Engineer: The target is diphthamide biosynthesis protein 3 from leotiomyceta: MADNIYDEIEIEDMTWDATLQLYHYPCPCGDRFEISIDDLREQETDIAVCPSCSLQIRVIYEVDDLPKPEGQAAEKQGLSQTQPQDQQQPVAAVA

The starting nanobody, numbered sequentially along its chain, is: QVQLQESGGGLVQAGGSLRLSCAASGSISNVLLDGWYRQAPGKQRELVAAISKRGKPVYANSVKGRFTISRDNAANTVYLQMNSLKPEDTAVYYCNVWILYSPYYPTGYWGQGTQVTVSS

Predicted starting complex, target first:
């Protein structure tokens, strides 16, 4: 078992970023865990890492449930990564 | 849409204990992360403890072994038990909750803060 795994997270609880082609999830350190769609599709890793700290999460997913290769999946109704408006921003905790 | 209310702060002697509570109300849905953060005068806000959706805690090194975070999902309340308090624990403590209302992006909420003062 990996010593750094903070938790296991269902991919449905992660947020898809179509521009960066990655999923992300909030990290306690104030940054976010990230994992690329390519790593998931190729099953290279199921570990999302935070660029600012050593915490890691394991992503629970099924390859068949991932968005199809780009270009075609963005037009799906009701299942797309459409972004709703921001409800609230955290107070600037940086500097 | 969501309100967080901290309570349990106050003045305590070094070596003493306090228990902070953060009660969430409103449209509570998929809670991704609960955390306690603190800010002392002239310092940046720092993580104290957080607890994941599945209940896994993480602690700042300065509080490991002294503080315990826990969550009551039925009450939508997160607790921070603070034991063996030191003057350097003096700060305003804030709770923070990340909630995913849809599969698109999470929203973070902050409480207004509760003062903890530890006298020597």
């Amino acid at each position: 078992m990996a010593d750094n795994i903070y938790d296991e997270i269902e991919i449905e609880d992660m947020t898809w970023d179509a521009t960066l082609q990655l999923y992300h999830y909030p990290c306690p350190c104030g940054d976010r865990f990230e994992i690329s769609i390519d790593d998931l599709r190729e099953q290279e890793t199921d570990i999302a890492v935070c660029p600012s700290c050593s915490l890691q999460i394991r992503v629970i997913y099924e390859v068949d449930d991932l968005p199809k290769p780009e270009g075609q999946a963005a037009e799906k109704q009701g299942l797309s990564q459409t972004q709703p408006q921001d409800q609230q921003q955290p107070v600037a905790a940086v500097a | 849409q969501v309100q967080l209310q901290e309570s349990g702060g106050g003045l305590v002697q070094a070596g003493g204990s306090l228990r902070l509570s953060c009660a969430a109300s409103g449209s509570i849905s998929n809670v991704l992360l609960d955390g306690w953060y603190r800010q002392a005068p002239g310092k940046q806000r720092e993580l104290v403890a957080a607890i994941s959706k599945r209940g896994k805690p993480v602690y700042a090194n300065s509080v490991k072994g002294r503080f315990t975070i826990s969550r009551d999902n039925a009450a939508n309340t997160v607790y921070l038990q603070m034991n063996s308090l030191k003057p350097e624990d003096t700060a305003v403590y804030y709770c923070n909750v990340w909630i995913l209302y849809s599969p698109y992006y999470p929203t973070g909420y902050w409480g207004q803060g509760t003062q903890v003062t530890v006298s020597s």

Analyst: All structures and outcomes here are computed, and none is measured in an experiment.

Engineer: What does Ala50→Leu + Lys56→Met in the binder's CDR2 do?

Analyst: The modelled interaction gets much weaker. Ala50 rests against the target's Pro28 and Lys56 against its Asp7, but the candidate has no reliable pose. Crowding at Pro28 or losing a positive charge near the aspartate could be responsible.

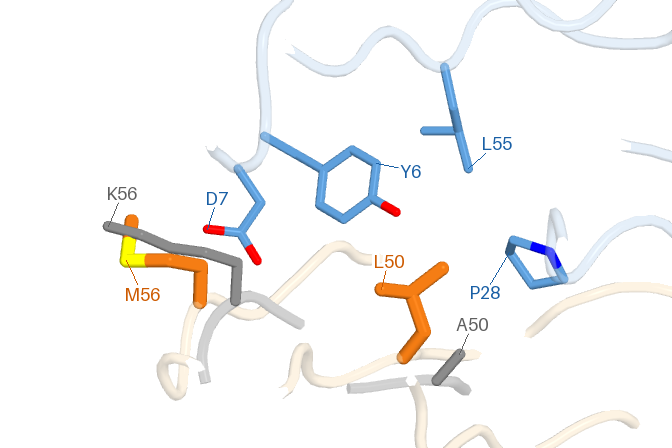
Ala50→Leu + Lys56→Met near the target's Tyr6, Asp7, Pro28 and Leu55, with old side chains gray, new ones orange and target residues blue. Here and below, any dashes link polar atoms that lie close in one sampled model; some don't hold up in repeat predictions, and the text doesn't count them.

Engineer: And Pro106→Asp + Thr107→Ala in CDR3?

Analyst: That is computed to be unfavorable. The binder's Pro106 lies against the target's Pro26, while Thr107 has no lasting contact. The candidate's placement is uncertain, though an added negative charge may suit this acidic target poorly.

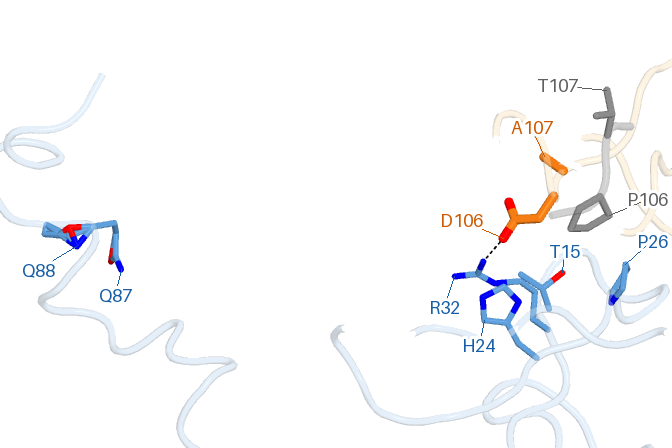
Pro106→Asp + Thr107→Ala near the target's Thr15, His24 and Pro26.

Engineer: How about Pro106→Ser alone?

Analyst: It is predicted to strengthen binding greatly. Serine trades the contact with the target's Pro26 for a hydrogen bond to its Thr15. The pose shifts: the binder's Pro103 forms a backbone-to-backbone hydrogen bond with the target's Trp16, and its Tyr104 settles against that tryptophan. Meanwhile, the binder's Ser52 and Val58 lose packing against the target's Asp7 and Leu55, respectively. Removing proline's rigid ring may let CDR3 fit along this strand. This becomes the running best.

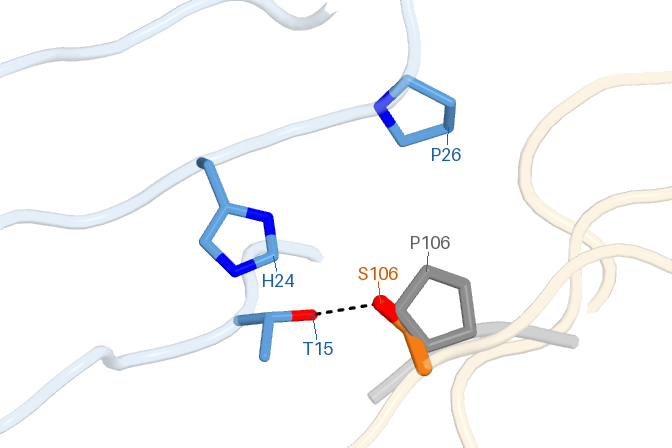
Pro106→Ser near the target's Thr15, His24 and Pro26.

Engineer: With Ser106 in place, what about Asn30→Phe in CDR1 + Tyr104→Leu in CDR3?

Analyst: The calculation strongly disfavors the pair. The binder's Asn30 hydrogen-bonds to the target's Asp13, whereas phenylalanine finds no stable partner. Leu104 still meets the target's Trp16, but may cover it less well than an aromatic ring. Either edit could carry the cost.

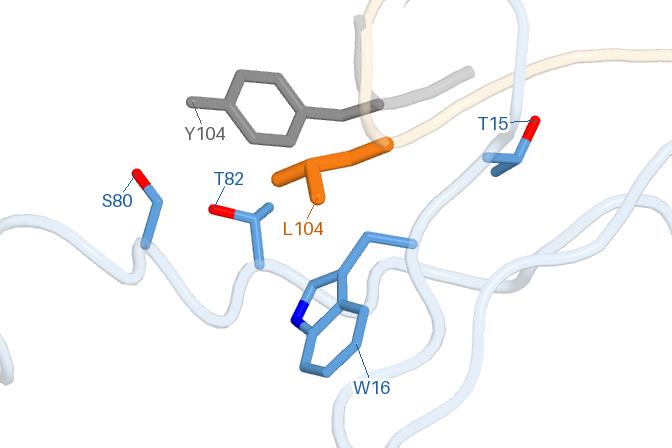
Tyr104→Leu near the target's Thr15 and Trp16, with the old binder overlaid on the new pose.

Engineer: What happens with Arg54→Leu in CDR2 + Tyr104→Asp?

Analyst: Predicted binding weakens sharply. The binder's Arg54 forms salt bridges with the target's Asp7 and Glu8 and a hydrogen bond to the Glu8 backbone. Leucine lies against both residues but supplies none of those bonds. Asp104 also gives up the packing on the target's Trp16, so the candidate loses both polar and aromatic contacts.

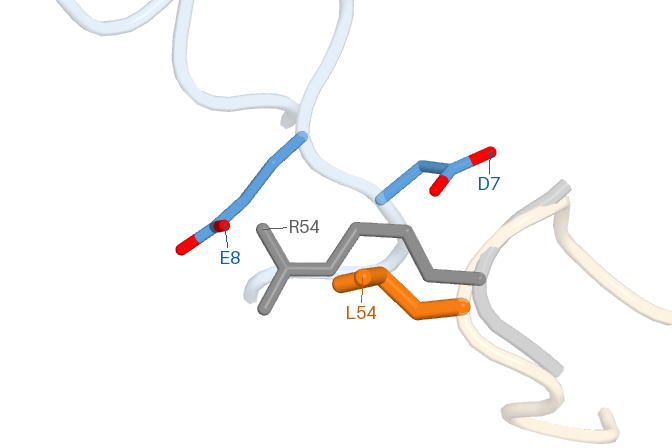
Arg54→Leu near the target's Asp7 and Glu8, with the old binder overlaid on the new pose.

Engineer: What about Leu32→His in CDR1?

Analyst: This is computed to be highly unfavorable. The binder's Leu32 nestles among the target's Asp13, Tyr25 and Pro26, with its backbone hydrogen-bonded to Tyr25. Histidine yields no dependable pose, which suggests that a flat, polar ring fits this largely hydrophobic spot badly.

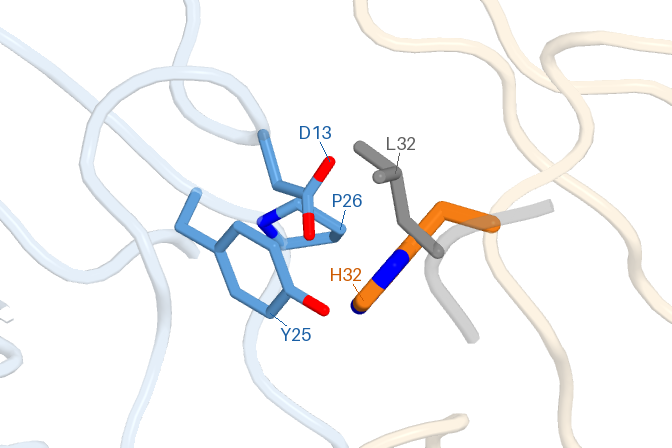
Leu32→His near the target's Asp13, Tyr25 and Pro26, with the variant overlaid on the earlier design's pose.

Engineer: And Leu32→Arg + Tyr104→Gln?

Analyst: The modelled interaction becomes far weaker, and the pose is unresolved. Arginine might seem a match for the target's Asp13, but it replaces the leucine against Tyr25 and Pro26, while glutamine removes the ring against the target's Trp16. The result fits a preference for leucine at binder position 32 without isolating it.

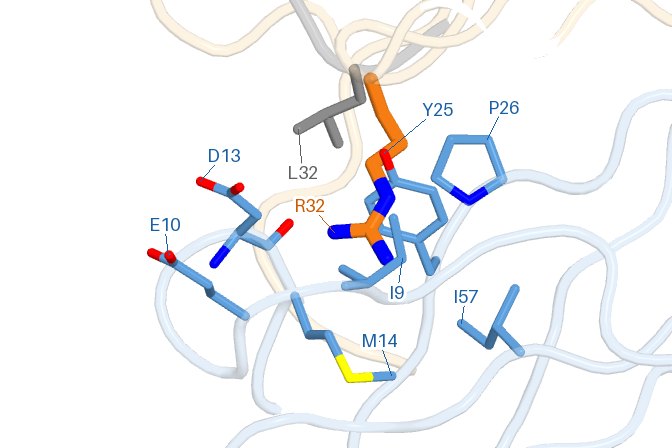
Leu32→Arg near the target's Asp13, Tyr25 and Pro26, with the variant overlaid on the earlier design's pose.

Engineer: How does Leu100→Glu in CDR3 fare?

Analyst: It is predicted to weaken binding. The binder's Leu100 touches the target's Asp13 and Thr15. Glutamate keeps only the Asp13 contact and brings its own negative charge close to that aspartate, so repulsion is a likely cause.

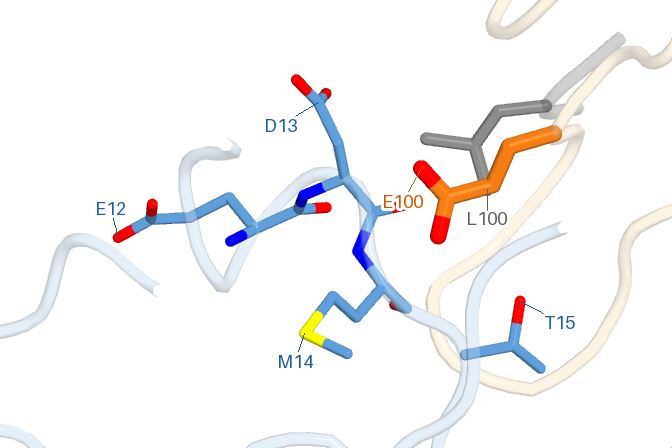
Leu100→Glu near the target's Asp13 and Thr15, with the old binder overlaid on the new pose.

Engineer: What does Asn30→Leu do?

Analyst: The calculation disfavors it heavily. The hydrogen bond to the target's Asp13 disappears and the pose shifts, leaving Leu30 against the target's Asp31. The binder's Leu32 loses its contact with Asp13 too, so the cost may come from the wider rearrangement.

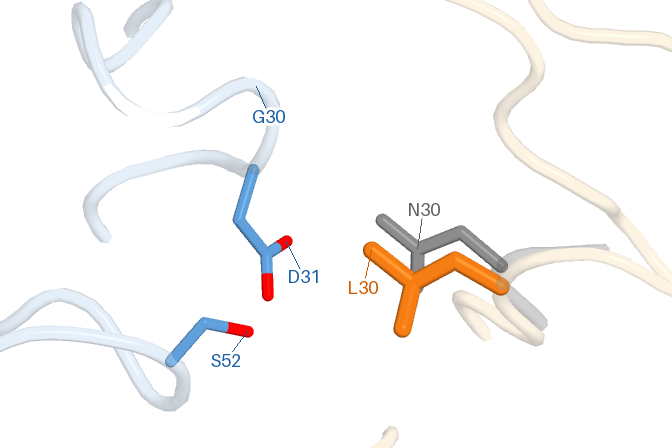
Asn30→Leu near the target's Gly30 and Asp31, with the old binder overlaid on the new pose.

Engineer: And Asn30→Leu + Ile51→Glu, the latter in CDR2?

Analyst: Predicted binding is essentially unchanged, and the running best stays. Leu30 only grazes the target's Asp13, and binder position 51 skims the target's Tyr6 with either side chain. These contacts don't explain why the pair fares better than Asn30→Leu alone, but they suggest that the Asn30 hydrogen bond is not indispensable.

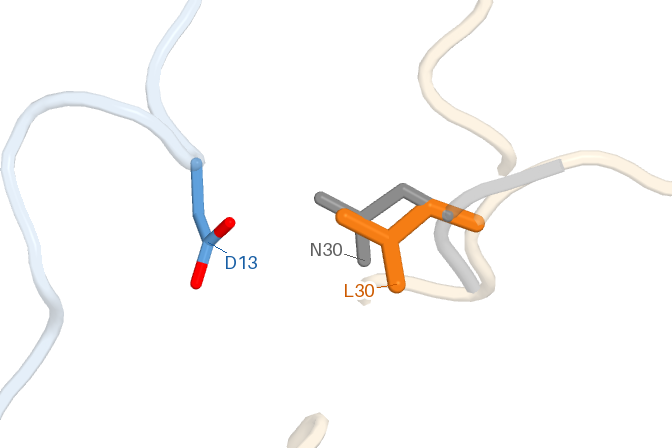
Asn30→Leu near the target's Asp13.

Engineer: What comes of Arg54→Phe + Lys56→Arg in CDR2?

Analyst: The modelled interaction gets weaker. Phenylalanine merely brushes the target's Asp7, Glu8, Ile9 and Asp13, without Arg54's salt bridges or its bond to the Glu8 backbone. Arg56 keeps the lysine's backbone hydrogen bond to the target's Tyr6 and its packing on Asp7, which points to position 54 as the likelier problem.

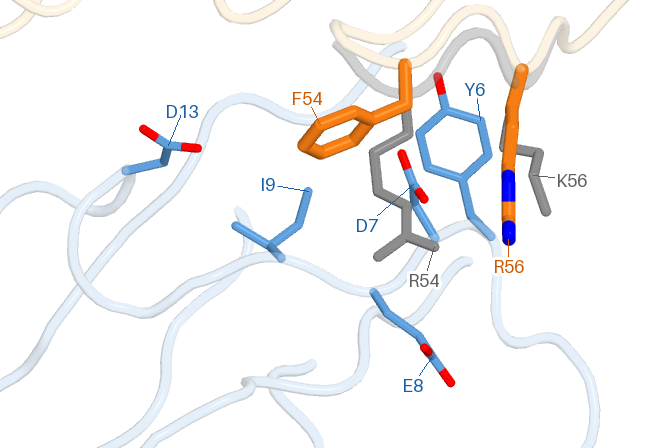
Arg54→Phe + Lys56→Arg near the target's Tyr6, Asp7, Glu8, Ile9 and Asp13.

Engineer: And Arg54→Asn + Lys56→Arg?

Analyst: That pair is favored by the calculation and becomes the running best. Asn54 gives up the salt bridges but lies against the target's Asp7, hydrogen-bonds to it and keeps the bond to the Glu8 backbone. Arg56 retains its backbone bond to the target's Tyr6, though not the packing on Asp7. Only position 54 differs from the previous candidate, so asparagine outperforms phenylalanine there, probably because this acidic stretch rewards hydrogen-bond donors even without a charge. Arg56's own contribution is unknown.

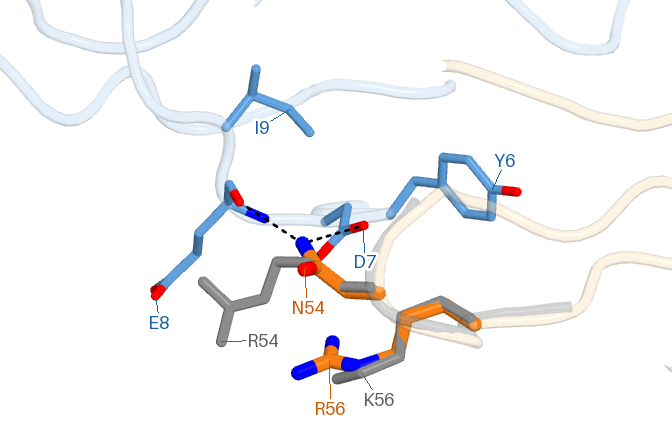
Arg54→Asn + Lys56→Arg near the target's Tyr6, Asp7, Glu8 and Ile9.

Engineer: Carrying Asn54 and Arg56 forward, what about Leu33→Ile in CDR1 + Pro57→Asn in CDR2?

Analyst: A large loss of binding is predicted. The binder's Leu33 fits against the target's Tyr6, Pro26 and Pro28, while Pro57 just reaches Tyr6. The pose moves, and neither replacement holds a contact. Isoleucine branches closer to the backbone and may fit that patch poorly, though losing proline's rigidity could also matter.

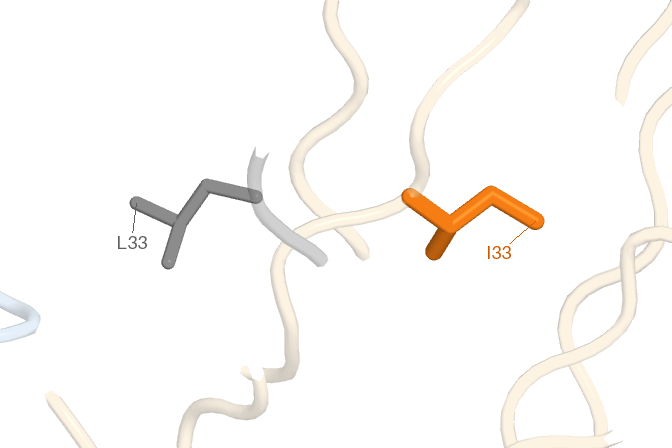
Leu33→Ile, with the old binder overlaid on the new pose and no target residue near enough to draw.

Engineer: How about Lys53→Tyr in CDR2 + Tyr105→Gln in CDR3?

Analyst: The calculation finds that very unfavorable. The binder's Lys53 forms a salt bridge with the target's Asp13, and tyrosine makes no lasting contact in its place. Position 105 is marginal either way, grazing the target's Thr15 and, as glutamine, Pro84 too. The pose shifts and brings the binder's Trp98 against the target's Gln88. The lost salt bridge is a plausible cause, though it isn't tested alone.

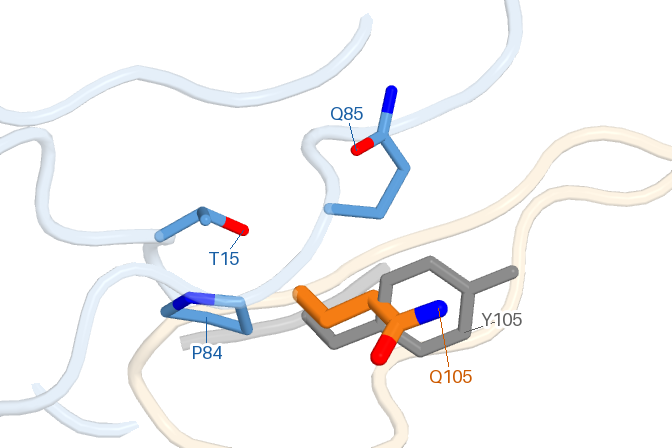
Tyr105→Gln near the target's Thr15, Pro84 and Gln85, with the old binder overlaid on the new pose.

Engineer: What does Asp34→Glu in CDR1 + Val58→Leu in CDR2 do?

Analyst: The modelled interaction gets stronger, making this the running best. The binder's Val58 touches the target's Tyr6 and Pro28, and the longer leucine keeps both while also reaching the target's Leu55. Position 34 has no persistent target contact before or after. Fuller hydrophobic packing may explain the gain, but an indirect effect of Glu34 remains possible.

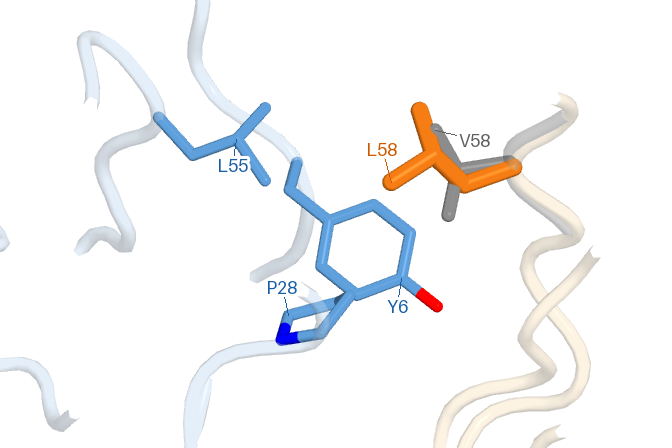
Val58→Leu near the target's Tyr6, Pro28 and Leu55, with the old binder overlaid on the new pose.

Engineer: With Glu34 and Leu58 kept, what about Ser52→His in CDR2?

Analyst: It is predicted to weaken binding considerably. Like serine, histidine lies against the target's Tyr6 and Asp7 and hydrogen-bonds to Asp7, but the backbone bond to Tyr6 is gone. As the pose shifts, the binder's Asn54 loses its packing on Asp7 and its bond to the Glu8 backbone, and its Leu33 leaves the target's Cys27. The ring seems too bulky for the site.

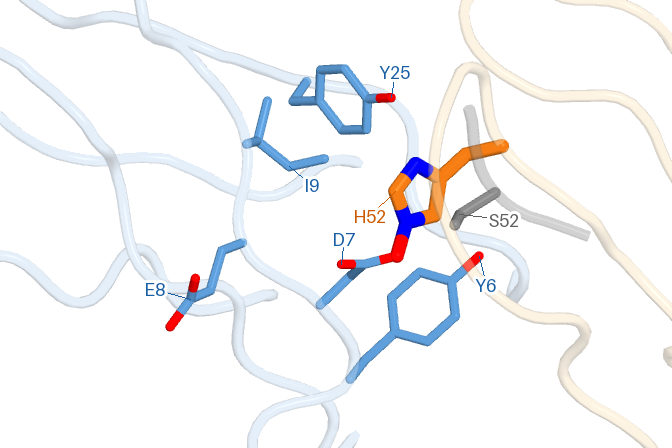
Ser52→His near the target's Tyr6, Asp7, Glu8, Ile9 and Tyr25.

Engineer: And Trp98→Ser + Ser106→Ala in CDR3?

Analyst: The calculation strongly disfavors this candidate, and no trustworthy pose emerges. The edits remove both the large ring that rests on the target's Pro26 and the hydroxyl that can bond to its Thr15. Their separate costs can't be told apart.

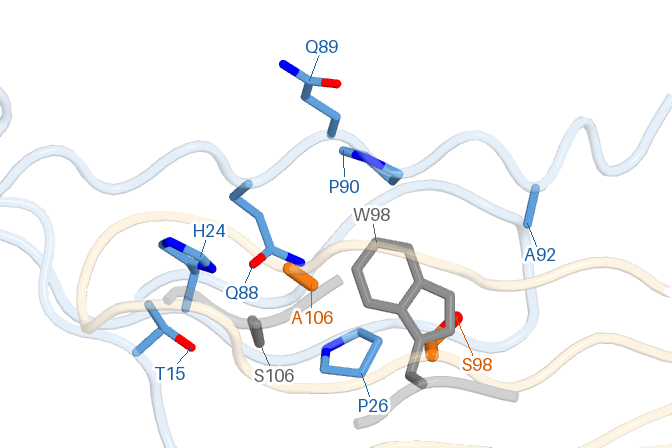
Trp98→Ser + Ser106→Ala near the target's Thr15, His24 and Pro26, with the variant overlaid on the earlier design's pose.

Engineer: Which design is best overall?

Analyst: The one carrying Asp34→Glu + Arg54→Asn + Lys56→Arg + Val58→Leu + Pro106→Ser. It has a confidently modelled interface and is predicted to bind far more strongly than the start: QVQLQESGGGLVQAGGSLRLSCAASGSISNVLLEGWYRQAPGKQRELVAAISKNGRPLYANSVKGRFTISRDNAANTVYLQMNSLKPEDTAVYYCNVWILYSPYYSTGYWGQGTQVTVSS

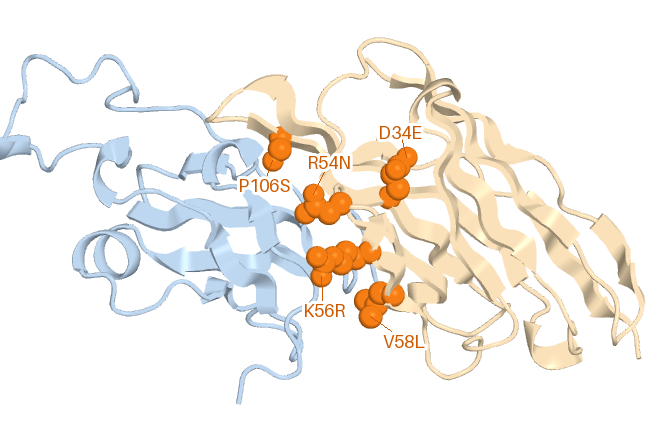
The final complex, with the target pale blue, the binder pale orange and side chains that differ from the start as orange spheres.

Engineer: So what does this target want from a binder?

Analyst: The predictions favor hydrophobic cover around the target's Tyr25, Pro26 and Pro28, extending to Tyr6 and Leu55. The binder supplies it through Leu32, Leu33, Leu58 and Trp98, with Ala50 and framework Leu47 against Pro28 and framework Tyr37 bonded to that proline's backbone.

At the target's Asp7 and Glu8, they favor compact hydrogen-bond donors at binder positions 52 and 54, beside Arg56, which forms a salt bridge with Asp7 in the final model. The target's Asp13 pairs with the binder's positive Lys53 and lies against its uncharged Leu100. Along the target's Thr15 and Trp16, the favored arrangement is a small hydroxyl at binder position 106, a backbone hydrogen bond from Pro103 and an aromatic ring at 104.

The clearest things to avoid, by these predictions, are bulk at binder position 52, a polar ring at 32, negative charge at 100 and a hydrophobic side chain at 54.